# Nanobody designs against a Hyphomicrobiales multi-ubiquitin domain-containing protein

The target was a multi-ubiquitin domain-containing protein from Hyphomicrobiales.

Target sequence: MSRSSLPPVAALLDRGKTMAEKHESKLIINKKEYEWPQRVITGTEIKVLANSPADWVVNEIVPGPGGDPEISNDQKVDLDQQSEPKGIKRFTTRKATTSPGAA

Starting nanobody, numbered sequentially rather than by an antibody scheme: EVQLVESGGGVVQPGGSLRLSCAASGSVGRILVMAWYRQAPGKQRELVALILNNGLTNSADSVKGRFTISRVNAKDTVYLQMNSLRPEDTALYYCYMVIPRRGGSRSYWGQGTLVTVSS

Co-folded model of the target and the binder:
Amino acid sequence: MSRSSLPPVAALLDRGKTMAEKHESKLIINKKEYEWPQRVITGTEIKVLANSPADWVVNEIVPGPGGDPEISNDQKVDLDQQSEPKGIKRFTTRKATTSPGAA
Amino acid sequence: EVQLVESGGGVVQPGGSLRLSCAASGSVGRILVMAWYRQAPGKQRELVALILNNGLTNSADSVKGRFTISRVNAKDTVYLQMNSLRPEDTALYYCYMVIPRRGGSRSYWGQGTLVTVSS
């Protein structure tokens, strides 16, 4: 994408400054960095970004001694870098263990 | 290099309809997210709707029931069907796409297409 050579004012507005003025967020899934068009993402959306099957499990990697919490499909995660933990949030997706209903 | 080309903007009366389209050109592979943003004069840019590679969609509350996002993966194209347009929908509408790249993904923006709703 070519960069705006003309910085602008509000009227030139939206093209050359999109990275600085965008509402999109960044997150890391399975050690790869992704961009996301909203501040909030769900577990289902994380799996779609990572090209993971819908029945896989999402965990957020958090610092400290507690375990990494599971992010359910409809659970909303705020990707704001000011939220805890600070910085780009990190996630894993992995195949579920033995399905509770299967065998 | 990826270029996004929007079309379909114009002037319409309240209650009218428009359909926006945006096609990606260049070396695109699988496109993870396609979306439309808008920015009205004097306001911050806001997400209008998004659609994922698997067809799952999400829309801003202000447009739910009136705007429908869709995509045709074989053409690397996203559409926004805008019905029941209101003056507050007047804005510059931008196409946005997230495309896989080394180490994750990268976002791309179109130049915008103007929609004016006036009585």

All structures and binding changes described here were predicted by computer, and none was measured.

## L52F/Y96T

The L52F/Y96T design was predicted to be harmful. Binder Leu52, in CDR2, had rested against target Trp36 and Val48, while Tyr96, in CDR3, had touched target Pro37 and hydrogen-bonded to Glu24. The variant could not be placed reliably on the target. A rigid phenyl ring may have fitted poorly, or threonine may have been too short to replace tyrosine. The starting nanobody remained the working design.

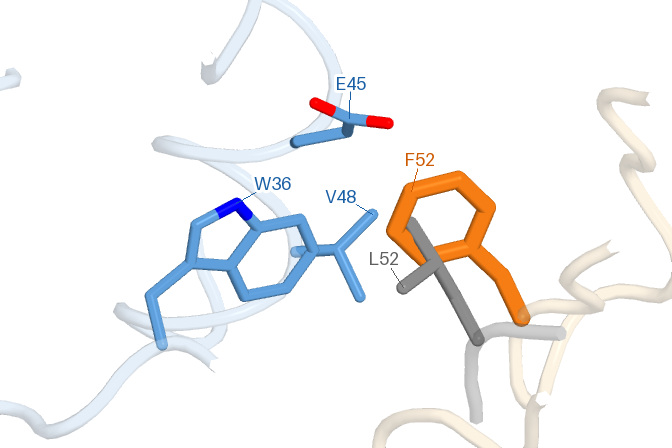
L52F beside target Trp36, Glu45 and Val48, with the old side chain in gray, the new one in orange and target residues in blue. Dashes in these pictures mark polar contacts in a single prediction; a bond that most other predictions lack is treated as absent in the text.

## L52E

On its own, L52E was computed to be highly unfavorable and was dropped. No dependable pose emerged to replace leucine's contacts with target Trp36 and Val48. Burying a carboxylate against these nonpolar groups, near the target's acidic Glu45, was probably costly.

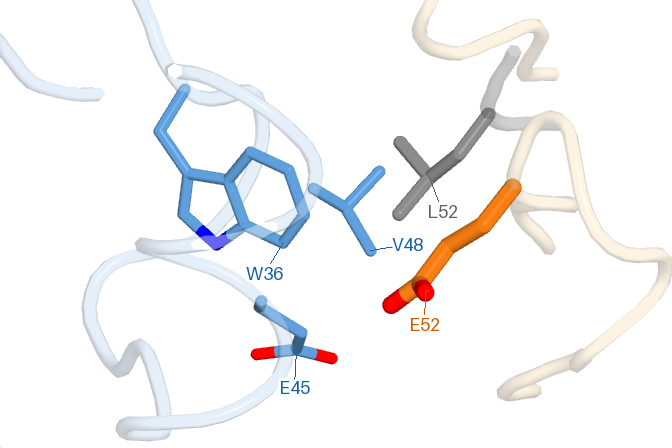
L52E with target Trp36, Glu45 and Val48.

## N53H/R106K

Predicted binding was stronger with N53H/R106K, which became the working design. In CDR2, Asn53 had only grazed target Val48, whereas His53 hydrogen-bonded to its backbone and lay against both Val48 and Asn51. An imidazole can offer a flat surface and a hydrogen bond together. In CDR3, Lys106 brushed target Glu35 much as arginine had, and framework Trp109 gained contact with target Glu24. The contacts pointed toward histidine, but neither swap was tested alone.

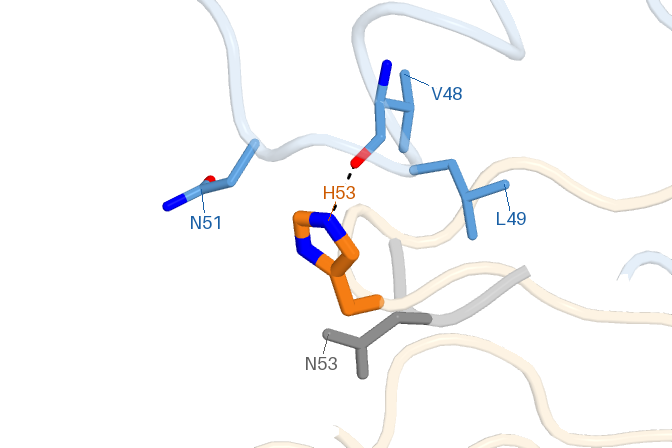
N53H near target Val48, Leu49 and Asn51.

## N54F/G103H

N54F/G103H underperformed badly in silico and was set aside. CDR2 Asn54 had leaned on target Val48, and CDR3 Gly103 had made a main-chain hydrogen bond with the backbone of target Glu33. With rings at both positions, the pose was uncertain. Added bulk was a plausible cause, though the effects of the swaps could not be separated.

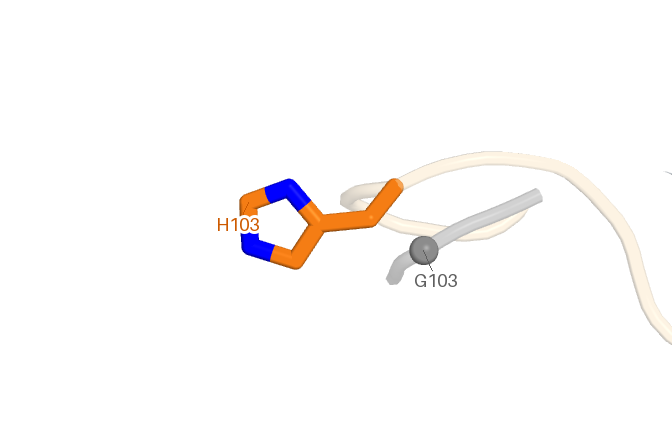
G103H, with no target residue near enough to be drawn.

## R30K

The CDR1 swap R30K was predicted to be neutral and was not adopted. Arg30 had made only glancing contact with target Asn51, and Lys30 formed a hydrogen bond to it. Such a bond at the edge of an interface may do little more than replace one to water.

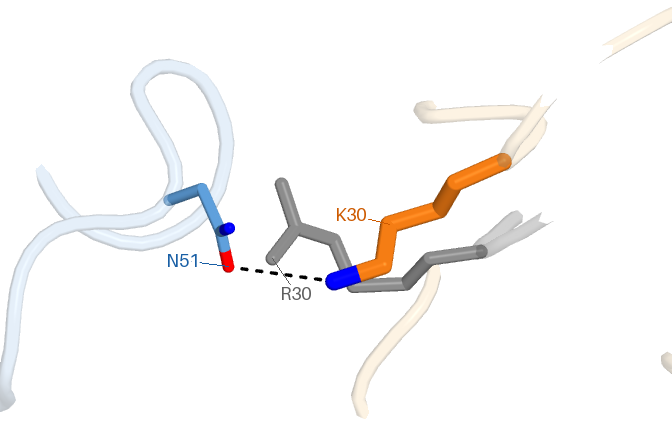
R30K next to target Asn51.

## R30K/V98A

Combining R30K with V98A was predicted to be harmless but brought no gain, so the working design stood. Lys30 again hydrogen-bonded to target Asn51. In CDR3, Val98 had sat against target Glu35, which the shorter alanine scarcely reached. Since R30K alone was neutral, valine's extra contact seemed to contribute little.

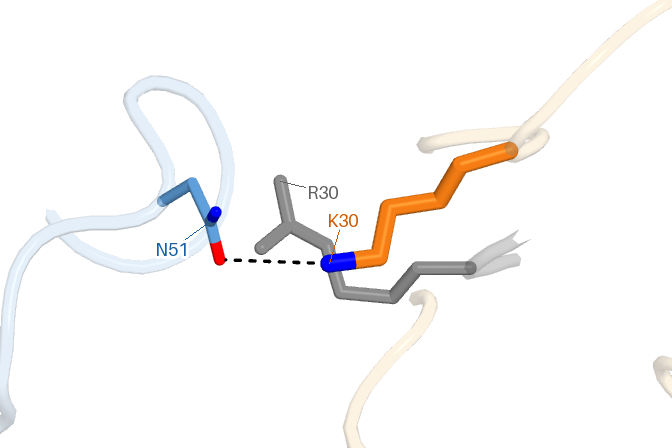
The R30K swap of this pair, with target Asn51.

## G104K

G104K was predicted to be strongly deleterious and was discarded. Like glycine, lysine at this CDR3 position only skimmed target Lys32 and Glu33. The losses appeared elsewhere: binder Gly103 gave up its backbone bond to Glu33, and Trp109 left target Glu24. Glycine can adopt backbone angles that are difficult for other residues, and the loop may have needed that freedom to align with the target's strand.

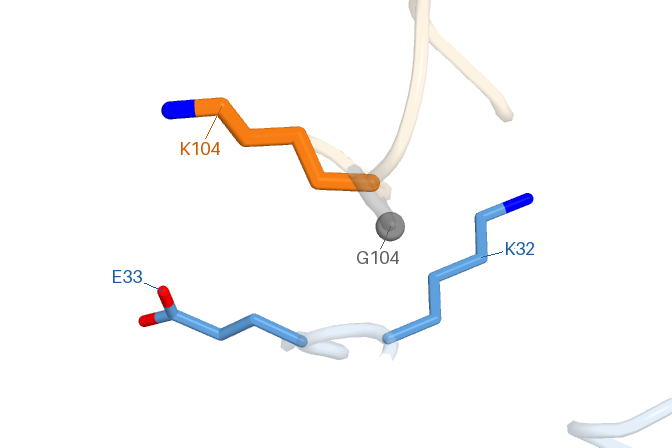
G104K alongside target Lys32 and Glu33.

## H53F/S105R

Predicted binding was much weaker with H53F/S105R, and neither swap was kept. Binder His53 had hydrogen-bonded to the backbone of target Val48, which a phenylalanine side chain cannot do. CDR3 Ser105 had nestled against target Tyr34, bonding to the backbones of Glu33 and Glu35. Arginine may have been too long for that close fit. No trustworthy pose was available to show which change mattered more.

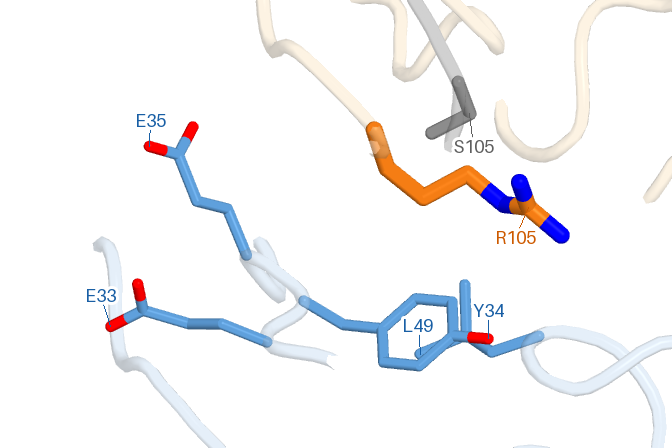
S105R among target Glu33, Tyr34, Glu35 and Leu49.

## L32I/G104E

The L32I/G104E pair was computed to be very unfavorable, leaving the working design unchanged. CDR1 Leu32 had contacted target Tyr34 and Leu49, while Gly104 had lain just within reach of Lys32 and Glu33. The variant's placement was unresolved. Both charges had now fared poorly at position 104, consistent with a need for glycine, although isoleucine's branching near the backbone could also have spoiled the fit at position 32.

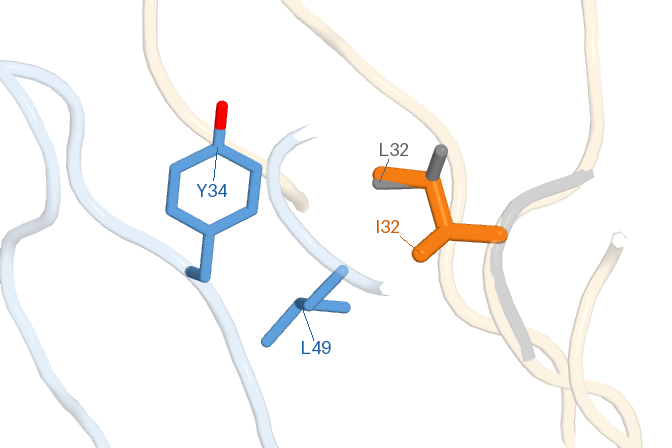
L32I laid onto the earlier design's pose, with target Tyr34 and Leu49.

## H53Q/N54W

In silico, H53Q/N54W underperformed the working design and went no further. Binder Gln53 held no consistent target contact, losing histidine's hydrogen bond and its contacts with target Val48 and Asn51. Trp54 touched Val48 as asparagine had, without finding new partners. The pose shifted, separating binder Leu50 from target Pro37 and binder Val98 from target Glu35. Glutamine's flexibility or tryptophan's bulk could have been responsible.

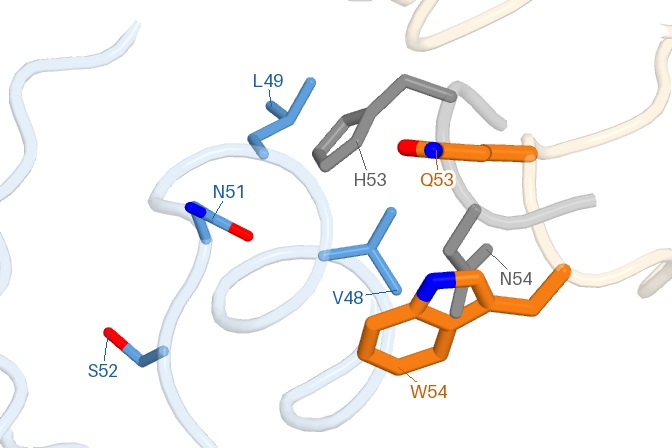
H53Q/N54W near target Val48, Leu49, Asn51 and Ser52.

## R30Q/G103W

R30Q/G103W was predicted to be neutral and was not carried forward. Binder Gln30 hydrogen-bonded to target Asn51, which arginine had only grazed. Trp103 preserved glycine's backbone bond to target Glu33, although the pose moved and binder Trp109 lost contact with target Glu24. A main-chain bond needs no particular side chain, which may explain why the large ring was tolerated. This also suggested that bulk at position 103 was not enough to explain N54F/G103H.

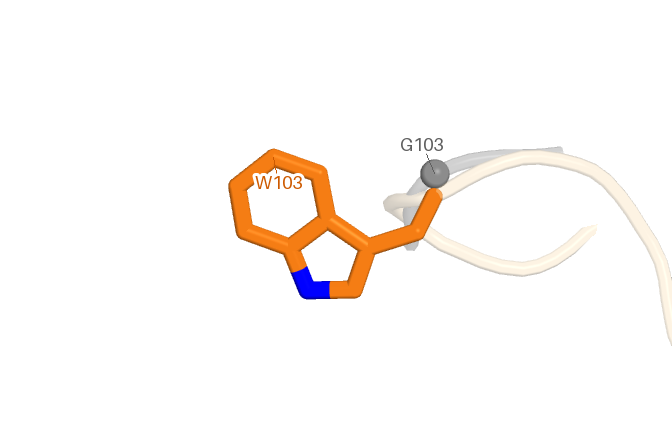
G103W with the old binder laid onto the new pose and no target residue close enough to be drawn.

## R30K/P100K

The R30K/P100K design was predicted to be beneficial and became the working design. Lys30 merely brushed target Asn51 this time, and neither proline nor lysine at CDR3 position 100 held a steady target contact, so the contacts did not explain the gain. Because R30K alone had been neutral, P100K was implicated, by itself or together with Lys30. Removing proline's constraint on the loop, or adding positive charge near the target's glutamates, may have helped.

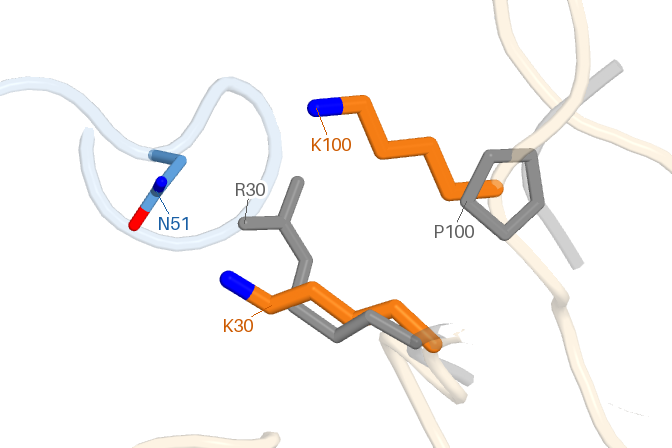
R30K/P100K, with target Asn51.

## K30Y/L52V

K30Y/L52V was predicted to be very harmful and was rejected. Binder Tyr30 lost even lysine's marginal contact with target Asn51. Val52 still met target Trp36 and Val48, as leucine had, but the pose shifted. The shorter valine may have filled this site less well, though tyrosine's part could not be excluded.

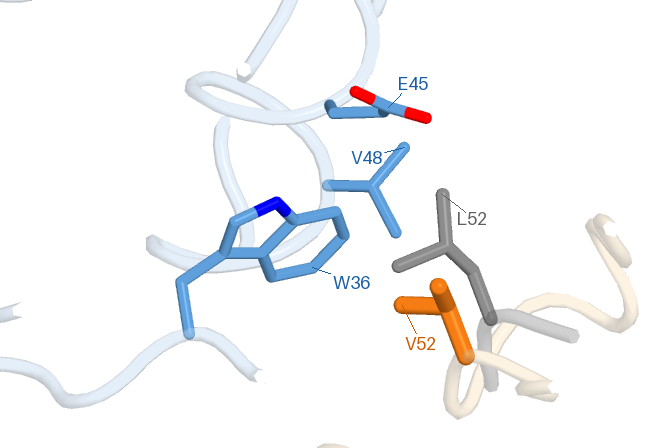
L52V facing target Trp36, Glu45 and Val48.

## L52M

Predicted binding grew stronger with L52M, which joined the working design. Methionine retained leucine's contacts with target Trp36 and Val48 and also reached Glu45 and Leu49 in the helix. This apparently outweighed the loss of a hydrogen bond between the backbone of binder Ser107 and target Glu35. A long, flexible, uncharged chain seemed to suit the space between strand and helix, in keeping with the poorer results of designs carrying phenylalanine, glutamate or valine there.

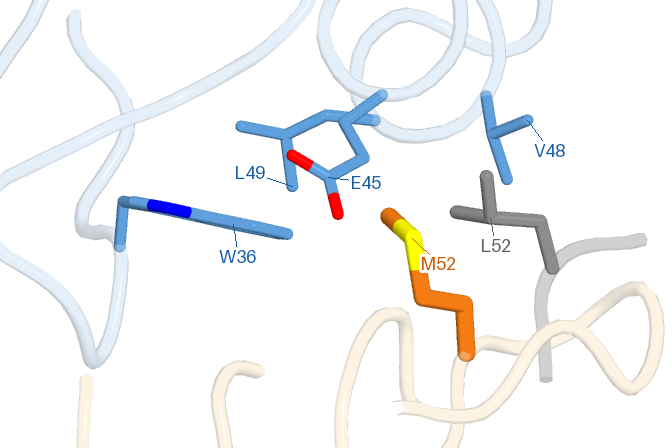
L52M with target Trp36, Glu45, Val48 and Leu49.

## N54T

N54T was computed to be unfavorable, so Asn54 stayed in the binder. Threonine contacted target Val48 just as asparagine had, leaving no clear explanation at the interface. Asparagine often suits tight turns and may have supported the shape of CDR2, an idea compatible with the earlier phenylalanine and tryptophan designs.

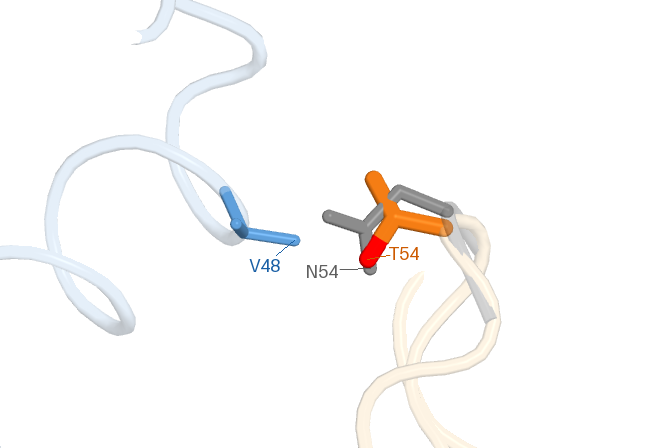
N54T beside target Val48.

## M52L/V98S

With M52L/V98S, predicted binding was far weaker, and the working design was retained. Restoring leucine preserved contact with target Trp36 and Val48 but surrendered Glu45 and Leu49. Binder Ser98 traded valine's contact with target Glu35 for a hydrogen bond to its backbone, and binder Tyr96 lost contact with target Glu24. The drop exceeded the earlier gain from methionine, hinting that serine also carried a cost. Alanine had been tolerated at position 98, so polarity was a likelier problem than small size.

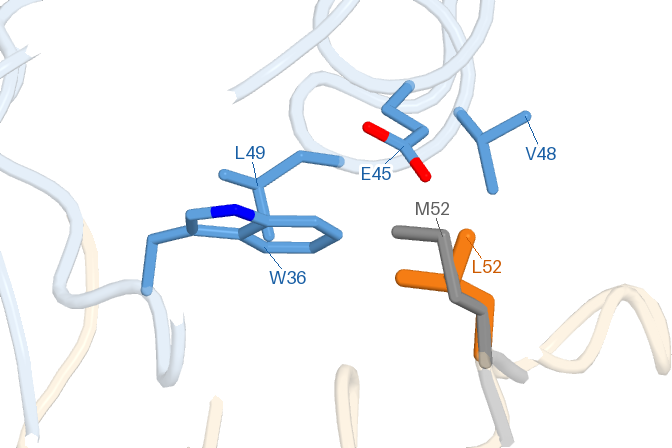
M52L with target Trp36, Glu45, Val48 and Leu49.

## The final design

The best design carried R30K/L52M/N53H/P100K/R106K. It greatly outperformed the starting nanobody in silico, and its interface was predicted with confidence.

Final sequence: EVQLVESGGGVVQPGGSLRLSCAASGSVGKILVMAWYRQAPGKQRELVALIMHNGLTNSADSVKGRFTISRVNAKDTVYLQMNSLRPEDTALYYCYMVIKRRGGSKSYWGQGTLVTVSS

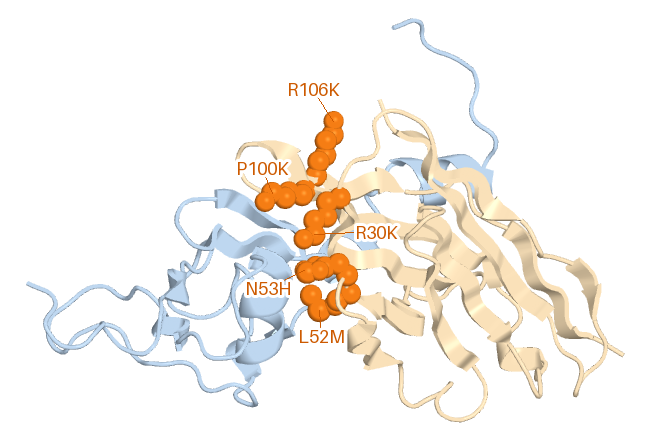
The whole final complex, with the target in pale blue, the binder in pale orange and the side chains that differ from the start as orange spheres.

## What the predictions favored against this target

The predictions favored nonpolar side chains over the target surface formed by Tyr34, Trp36, Pro37, Val48 and Leu49. Binder Leu32, Val33, Leu50 and Met52 covered it, with methionine the best residue tried at position 52. Beside them, the preferred CDR2 had His53, whose ring could hydrogen-bond to the backbone of target Val48, and a small, polar Asn54.

Along the target strand from Glu33 to Glu35, the models favored a close-fitting CDR3. Binder Gly103 and Ser105 supplied backbone bonds, Gly104 probably allowed the necessary shape, and Ser107 bonded to Glu35. Position 98 accepted valine or alanine. Position 103 tolerated tryptophan, and position 30 accepted arginine, lysine or glutamine. Lysine at position 100 accompanied a gain despite making no steady contact.

Binder Tyr96 and the framework completed the modelled interface. Tyr96 and Trp109 lay against target Glu24, and binder Arg45 formed a salt bridge with it while touching His23. Binder Tyr37 hydrogen-bonded to the backbone of target Pro37, and Leu47 met Gln38. Those framework positions were never varied, so their preferences remained untested.

The clearest swaps to avoid, each unfavorable alone in the predictions, were glutamate at binder position 52, lysine at 104 and threonine at 54. Paired swaps gave less certain warnings against phenylalanine or valine at 52, large rings at 54, serine at 98, and replacing Leu32, His53, Tyr96 or Ser105.